Designing a minibinder against a GNAT family N-acetyltransferase

The target is a GNAT family N-acetyltransferase from Enterobacteriaceae, or possibly one domain of it.

Target sequence: MMDIKQRPLTKADLTFVMDELAAGARTGNFSNNFIDSRISKPFEKQIREMIRVRDTGKYTGHYFNIIARGTDGNRLGFIWLQDVIIDEQPGLELRVLCVSKRYRGNSIATAVLNNILEHYAERPFQAKCYAKSTQMIEMLKKRGVNVLNTAASGNMFLVRNASLHLPIIKSL

The starting design, a helical minibinder of 67 residues: MSKKGQKLMEKITEVASKANKGEITADEFFEMAEELRKDYPELTEEEYEEALDIAIFNAYSDFVPFN

Predicted structure:
């Protein structure tokens, strides 16, 4: 079993993250938008600003980490979580969990997701997945993060700990 | 950012979300953003670019996780 650690994203990691996002775009997740510099450059600029603000000690509400191999620090992927409000409670959104293609099939995403869901078990949790991300959708569903709704595009919104008494109030 | 800049950013975010979902192309998105800009002639080029940058970040931050 590979030794896996997480560490905060630094500016030195940005090329890695942007290359992985572009690779995902090329596999047919939504068009090639992250290959288009009119999209990718502003996006990278905003991540860079987030890193700057975090490094001054200010709250950002973002948890953006590199997934690294413990033995040599090699980058295996990254994870991006964000503080959000779910049914009027402080919750957590998984925005991205990415494992580099050459390291897939080693249960890295599974191990990271298990750790996150266990560590934050007391908080509501949500994720938004493209329909084409079938493996991630199944991983989330197996772990109690269930489909709350499906958009016309087939994209899914998944939630753990959605409360029936809270949704009645919210649907008004 | 100004109140009008904030409103423009919010409107552009809605259009950017459609582009992220593949409902429109990137070229269509930028064309629609320029059209929306016409409703806010008091905003400078720099204020428009800031609104556009933030809208892109907001919309594309709803992007699907990779495994």
């Amino acid at each position: 079993m590979m030794d896996i650690k997480q560490r905060p994203l630094t500016k030195a990691d940005l090329t890695f993250v942007m290359d992985e996002l572009a690779a995902g775009a090329r596999t047919g997740n939504f068009s090639n938008n992250f290959i288009d510099s009119r999209i990718s450059k502003p996006f990278e600029k905003q991540i860079r600003e987030m890193i700057r603000v975090r490094d001054t000690g200010k709250y950002t509400g973002h948890y953006f980490n590199i997934i690294a191999r413990g033995t040599d620090g090699n980058r295996l992927g990254f994870i991006w979580l964000q503080d959000v409000i779910i049914d009027e409670q402080p919750g957590l959104e998984l925005r991205v969990l990415c494992v580099s293609k050459r390291y897939r099939g080693n249960s890295i995403a599974t191990a990271v997701l298990n750790n996150i869901l266990e560590h934050y078990a007391e908080r509501p949790f949500q994720a938004k997945c493209y329909a084409k991300s079938t493996q991630m959708i199944e991983m989330l569903k197996k772990r109690g993060v269930n489909v709350l709704n499906t958009a016309a595009s087939g994209n899914m919104f998944l939630v753990r700990n959605a409360s029936l008494h809270l949704p009645i109030i919210k649907s008004l | 950012m100004s109140k009008k800049g904030q409103k423009l950013m919010e409107k552009i975010t809605e259009v950017a979300s459609k582009a992220n979902k593949g409902e429109i192309t990137a070229d269509e998105f930028f064309e629609m953003a320029e059209e929306l800009r016409k409703d806010y002639p008091e905003l400078t080029e720099e204020e428009y670019e800031e609104a556009l940058d933030i809208a892109i970040f907001n919309a594309y931050s709803d992007f699907v996780p990779f495994n």

The site spans the target's helical residues N33, F34, R38, I39, P42 and F43, strand residues such as W80 and R95, and loops bearing S31 and Y130. All structures and outcomes here come from computer models, with no experimental test behind them. Each variant is built on the best design so far and compared with it, and mutations always refer to the binder.

What does Y60→A do in the binder's third helix? It is predicted to be tolerated, with no clear gain, and is not kept. The tyrosine hydrogen-bonds to the target's N33 and rests against N33, F34, I39 and F43. Alanine retains F43 and gains a backbone hydrogen bond to R95. Binder F63 also reaches the target's K128, which may help offset the losses.

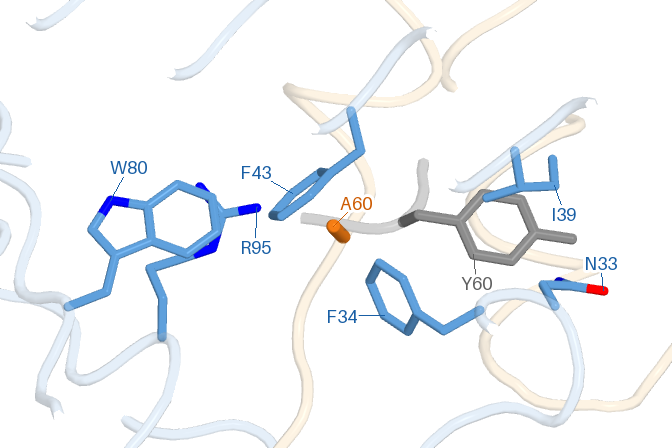
Y60→A near the target's N33, F34, I39 and F43, with the old side chain gray, the new one orange and target residues blue. These views use one predicted model apiece and draw its polar contacts as dashes; the text follows the consensus of the predictions, so the two can differ.

How do N20→V and D27→W fare together? Predicted binding is far weaker, and the model cannot place the binder reliably. N20, in the first helix, hydrogen-bonds to the target's Y130, while D27, in the second, forms a salt bridge with R38. Neither replacement can reproduce those side-chain interactions, but their separate costs are unknown.

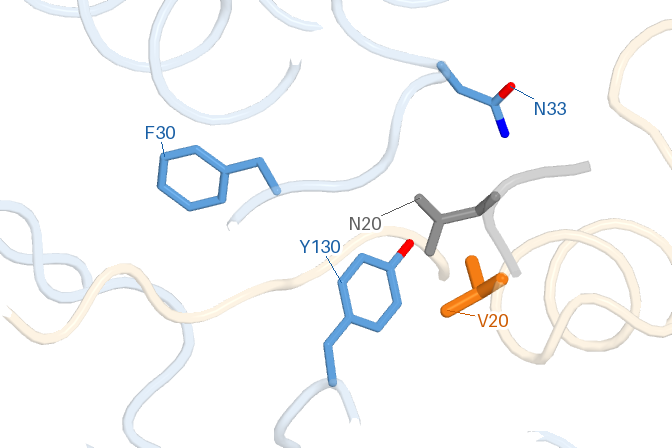
N20→V beside the target's F30, N33 and Y130.

What about N20→H? Predicted binding is essentially unchanged, so asparagine stays. Histidine, also polar, preserves the hydrogen bonding to the target's Y130 and adds packing against it, to no evident benefit.

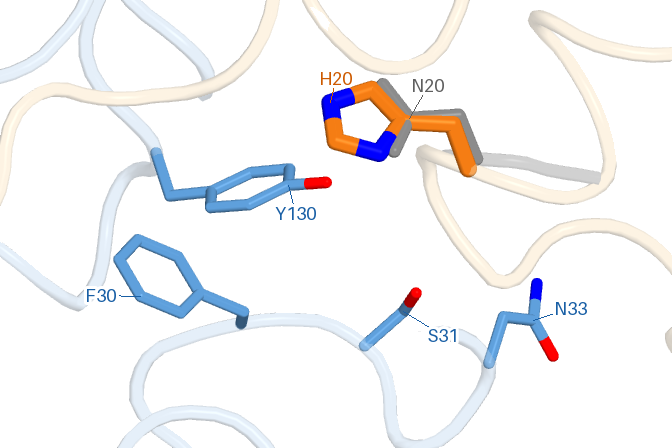
N20→H with the target's S31, N33 and Y130.

What happens with F30→E and I56→W? The pair is predicted to be severely damaging, leaving no trustworthy bound arrangement. Binder F30, in the second helix, lies against the target's R38 and I39, and I56, in the third, against I39 and P42. Adding charge or bulk could each upset this largely nonpolar fit.

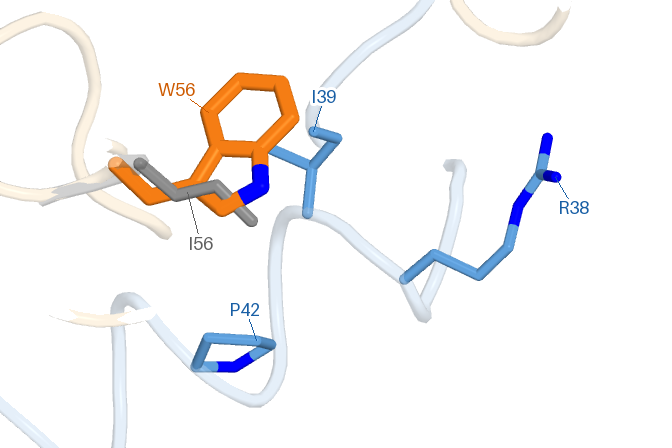
I56→W, with the variant overlaid on the earlier pose, near the target's R38, I39 and P42.

Does N67→Q matter at the end of the binder's tail? Predicted binding stays about level, and the mutation is dropped. The terminal residue trades the target's M139 for packing and a backbone hydrogen bond with R104. Binder D62 gains a salt bridge to the target's R95 while binder P65 leaves M136, so gains and losses may cancel.

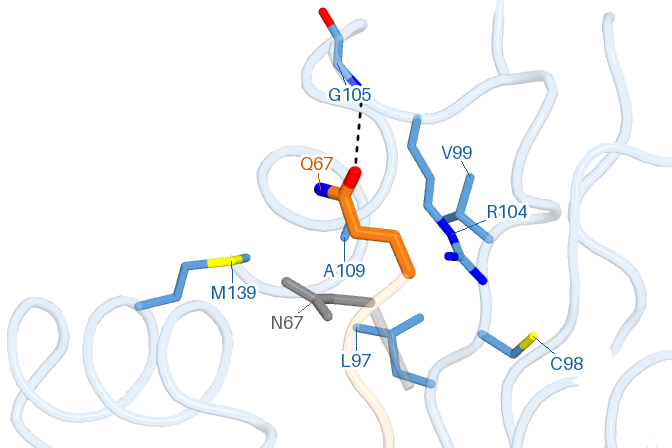
N67→Q among the target's R104, G105 and M139.

And F66→K, next door? This is predicted to be neutral and is set aside. Phenylalanine only grazes the target's V99, and lysine merely brushes L97, V99, A109 and Q135. There appears to be little contact to lose at this stage.

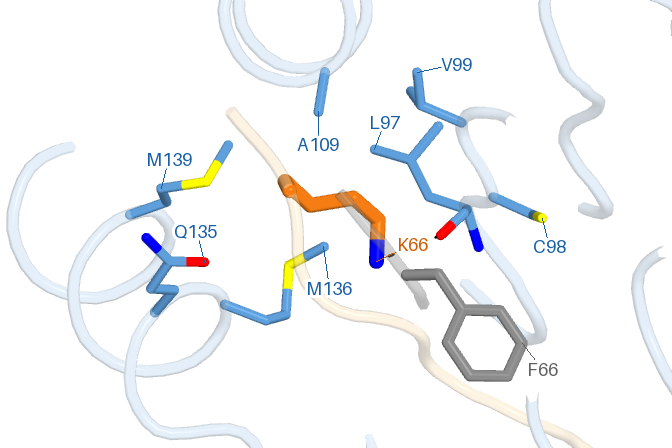
F66→K near the target's L97, V99 and Q135, with the old binder overlaid on the new pose.

What comes of combining A19→S with F63→P? Predicted binding is stronger, and this becomes the best design so far. In the first helix, alanine scarcely reaches the target's N33, whereas serine hydrogen-bonds to it. In the tail, phenylalanine skims R95, V96 and K128, whereas proline settles against L94 and M136. A new hydroxyl and a stiffer loop could both help, and the credit cannot be divided.

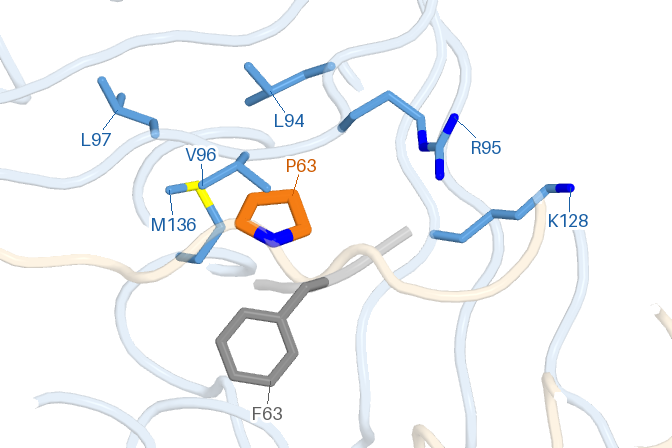
F63→P near the target's L94, R95 and M136, with the old binder overlaid on the new pose.

How does this design respond to S19→I and N67→H? Together they are predicted to impair binding. Isoleucine packs against the target's N33 and I39 and makes backbone hydrogen bonds, but lacks the hydroxyl that bonds to N33. N67, which in this design engages the target's G105, S107 and T110, gives way to a histidine resting on R104. Either loss of hydrogen bonding might be responsible.

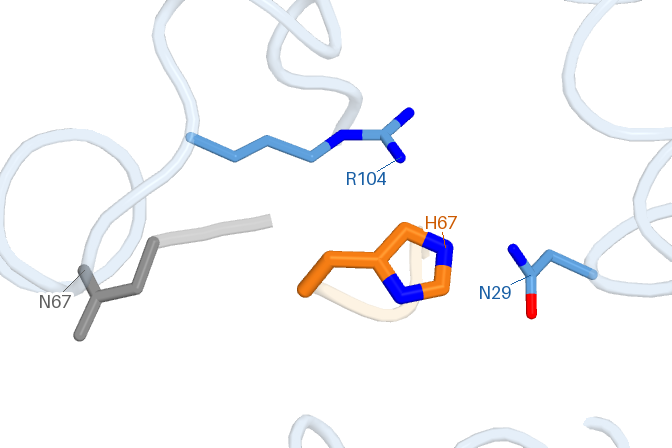
N67→H beside the target's N29 and R104, with the old binder overlaid on the new pose.

What does F30→E do on its own? Predicted binding is much weaker, and no dependable complex emerges. Although glutamate could in principle pair with the target's R38, the ring's nonpolar contact with I39 and the arginine's long side chain seems to matter more. This mutation could account for the earlier result with I56→W, whose own effect remains unknown.

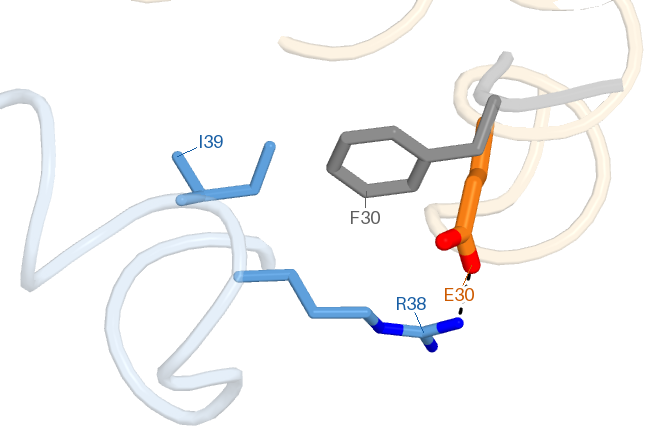
F30→E facing the target's R38 and I39.

What is the effect of N20→F? It is predicted to improve binding and is carried forward. Asparagine here makes only backbone hydrogen bonds, to the target's S31 and Y130. Phenylalanine keeps the one to S31 and spreads across S31, N33, F34 and I39, so a large nonpolar ring probably fills this patch better. Meanwhile, binder Y60 leaves the target's F43 and picks up its F30 and Y130.

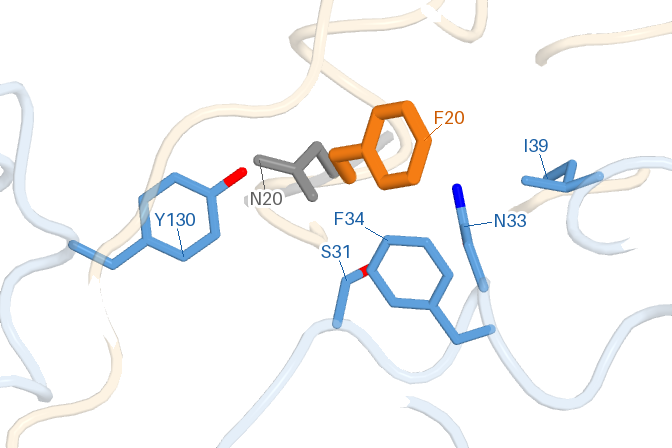
N20→F with the target's S31, N33, F34 and I39.

Does Q6→M, early in the first helix, make a difference? No real change in binding is predicted, and glutamine remains. Neither side chain makes lasting contact with the target.

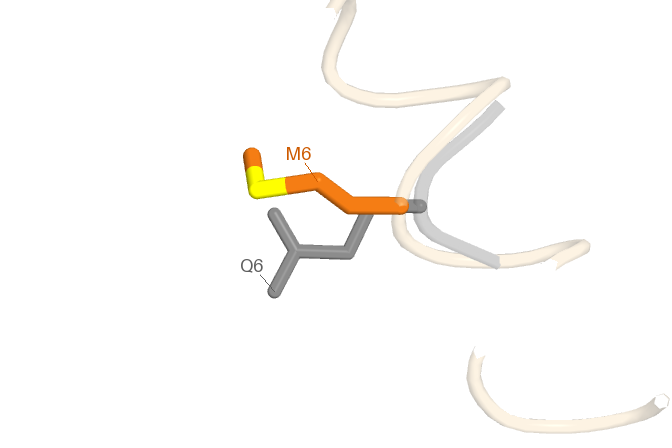
Q6→M, with no target residue close enough to draw.

What if M32→K is paired with P63→F? The combination is predicted to be damaging. Position 32, in the second helix, has no consistent target contact with either residue. Proline nestles against the target's L94, R95, V96, C129 and M136, while phenylalanine hardly meets R95 and K128. That points toward the loss of proline, though lysine could also affect the binder's own fold.

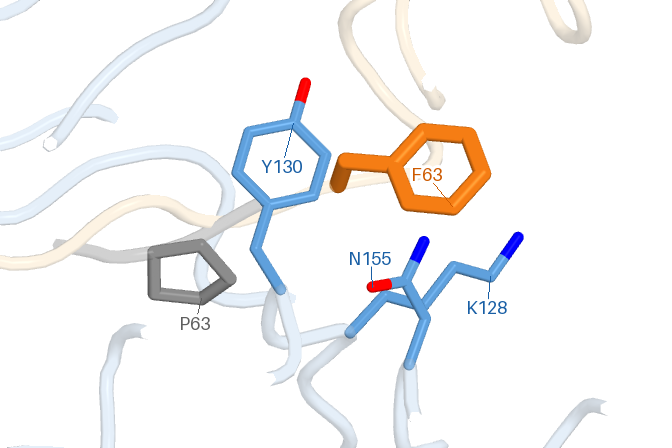
P63→F near the target's K128, Y130 and N155, with the old binder overlaid on the new pose.

How does A26→Y play out in the second helix? It is predicted to impair binding severely. Alanine sits at the fringe of the target's N33, D36, R38 and I39. Tyrosine packs against N32, N33 and D36 and hydrogen-bonds to N33, but binder S19 loses its bond to N33 and binder F20 loses the target's S31. The bulky ring seems to displace more useful contacts than it supplies.

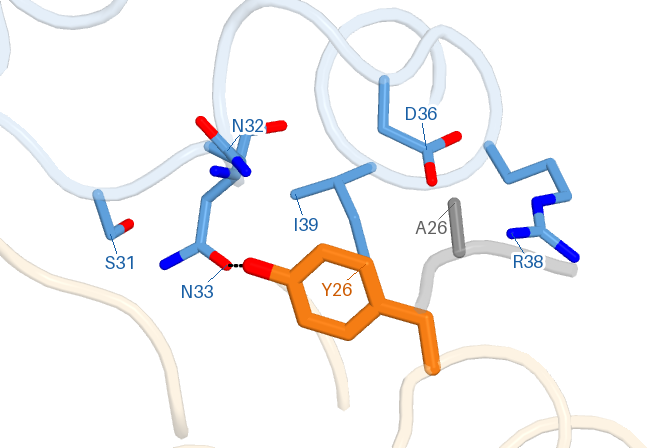
A26→Y among the target's S31, N32, N33 and D36.

What does Y60→A do in the present background? Predicted binding is stronger, making this the best design so far. Tyrosine now contacts the target's F30, S31, F34, V96 and Y130, whereas alanine tucks against F34 and F43. The shrinking contact does not by itself explain the gain. Possibly, with binder F20 covering much of the patch that tyrosine first occupied, a small residue relieves crowding, which would also fit the mutation's earlier neutrality.

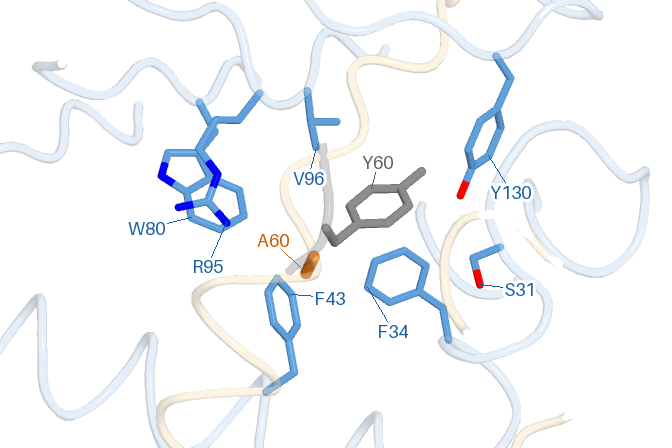
Y60→A with the target's S31, F34, F43 and Y130.

What about F57→S, a turn back along the third helix? Predicted binding falls sharply. Phenylalanine fits among the target's F43, Q46, I47, H62 and W80. Serine retains only Q46 and the backbone hydrogen bond to R95, probably leaving a largely hydrophobic pocket empty.

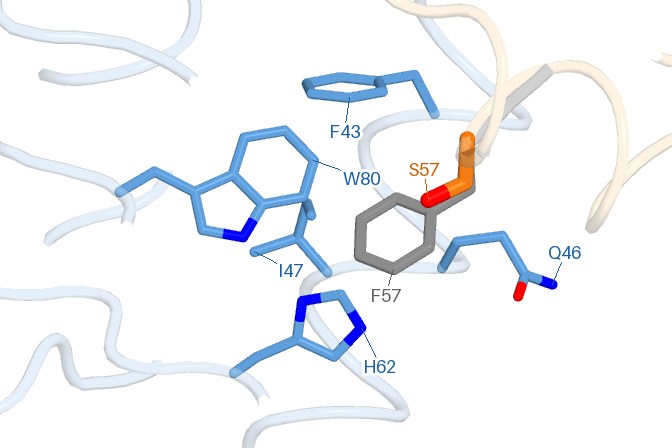
F57→S amid the target's F43, Q46, I47, H62 and W80.

How do F20→L and N67→M work as a pair? They are predicted to be highly damaging. Of the ring's packing against the target's S31, N33, F34 and I39, leucine keeps only F34, and binder F57 and A60 also lose contacts. Position 67 goes from glancing contacts to a backbone hydrogen bond with the target's G105. The loss of the ring is the likelier cause, but this variant does not isolate it.

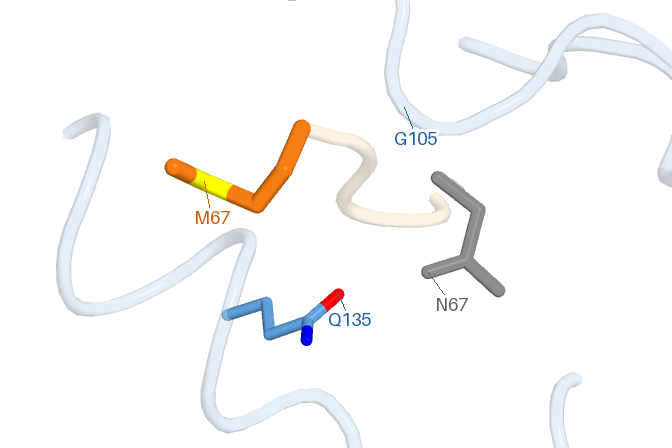
N67→M near the target's G105 and Q135, with the old binder overlaid on the new pose.

The best design overall carries A19→S, N20→F, Y60→A and F63→P. Its predicted binding is far stronger than the starting design's, and its interface is modelled with confidence.

Final sequence: MSKKGQKLMEKITEVASKSFKGEITADEFFEMAEELRKDYPELTEEEYEEALDIAIFNAASDPVPFN

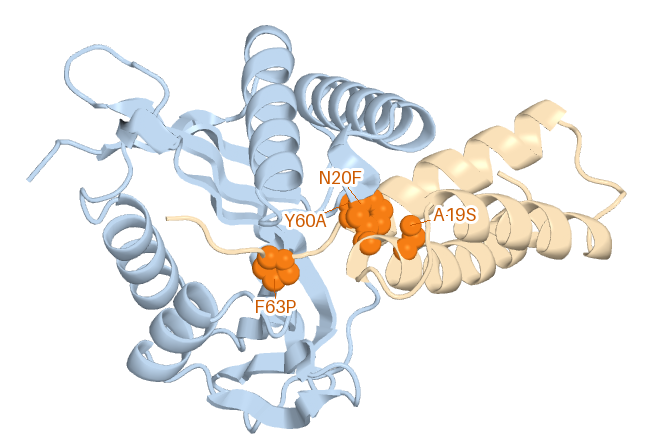
The final complex, with the target pale blue, the binder pale orange and side chains that differ from the start shown as orange spheres.

What does this target want from a binder? The predictions favor phenylalanine at binder position 57 for the pocket around the target's F43 and W80, at 30 against R38 and I39, and at 20 across S31, N33, F34 and I39. They favor a small residue at 26 and, once F20 and the other gains are in place, at 60. Serine at 19 and proline at 63 are favored as a pair, meeting the target's N33 and its strand around L94. Binder I56 adds nonpolar packing, and D27 and D53 form salt bridges with the target's R38 and K45, though none is tested alone.

The predictions argue against charge at 30, a small polar residue at 57 and bulk at 26. The single mutations tried at 6, 66 and 67 offer no clear benefit. Extra contacts are not enough in themselves, since a side chain's predicted value also depends on what its neighbors already cover.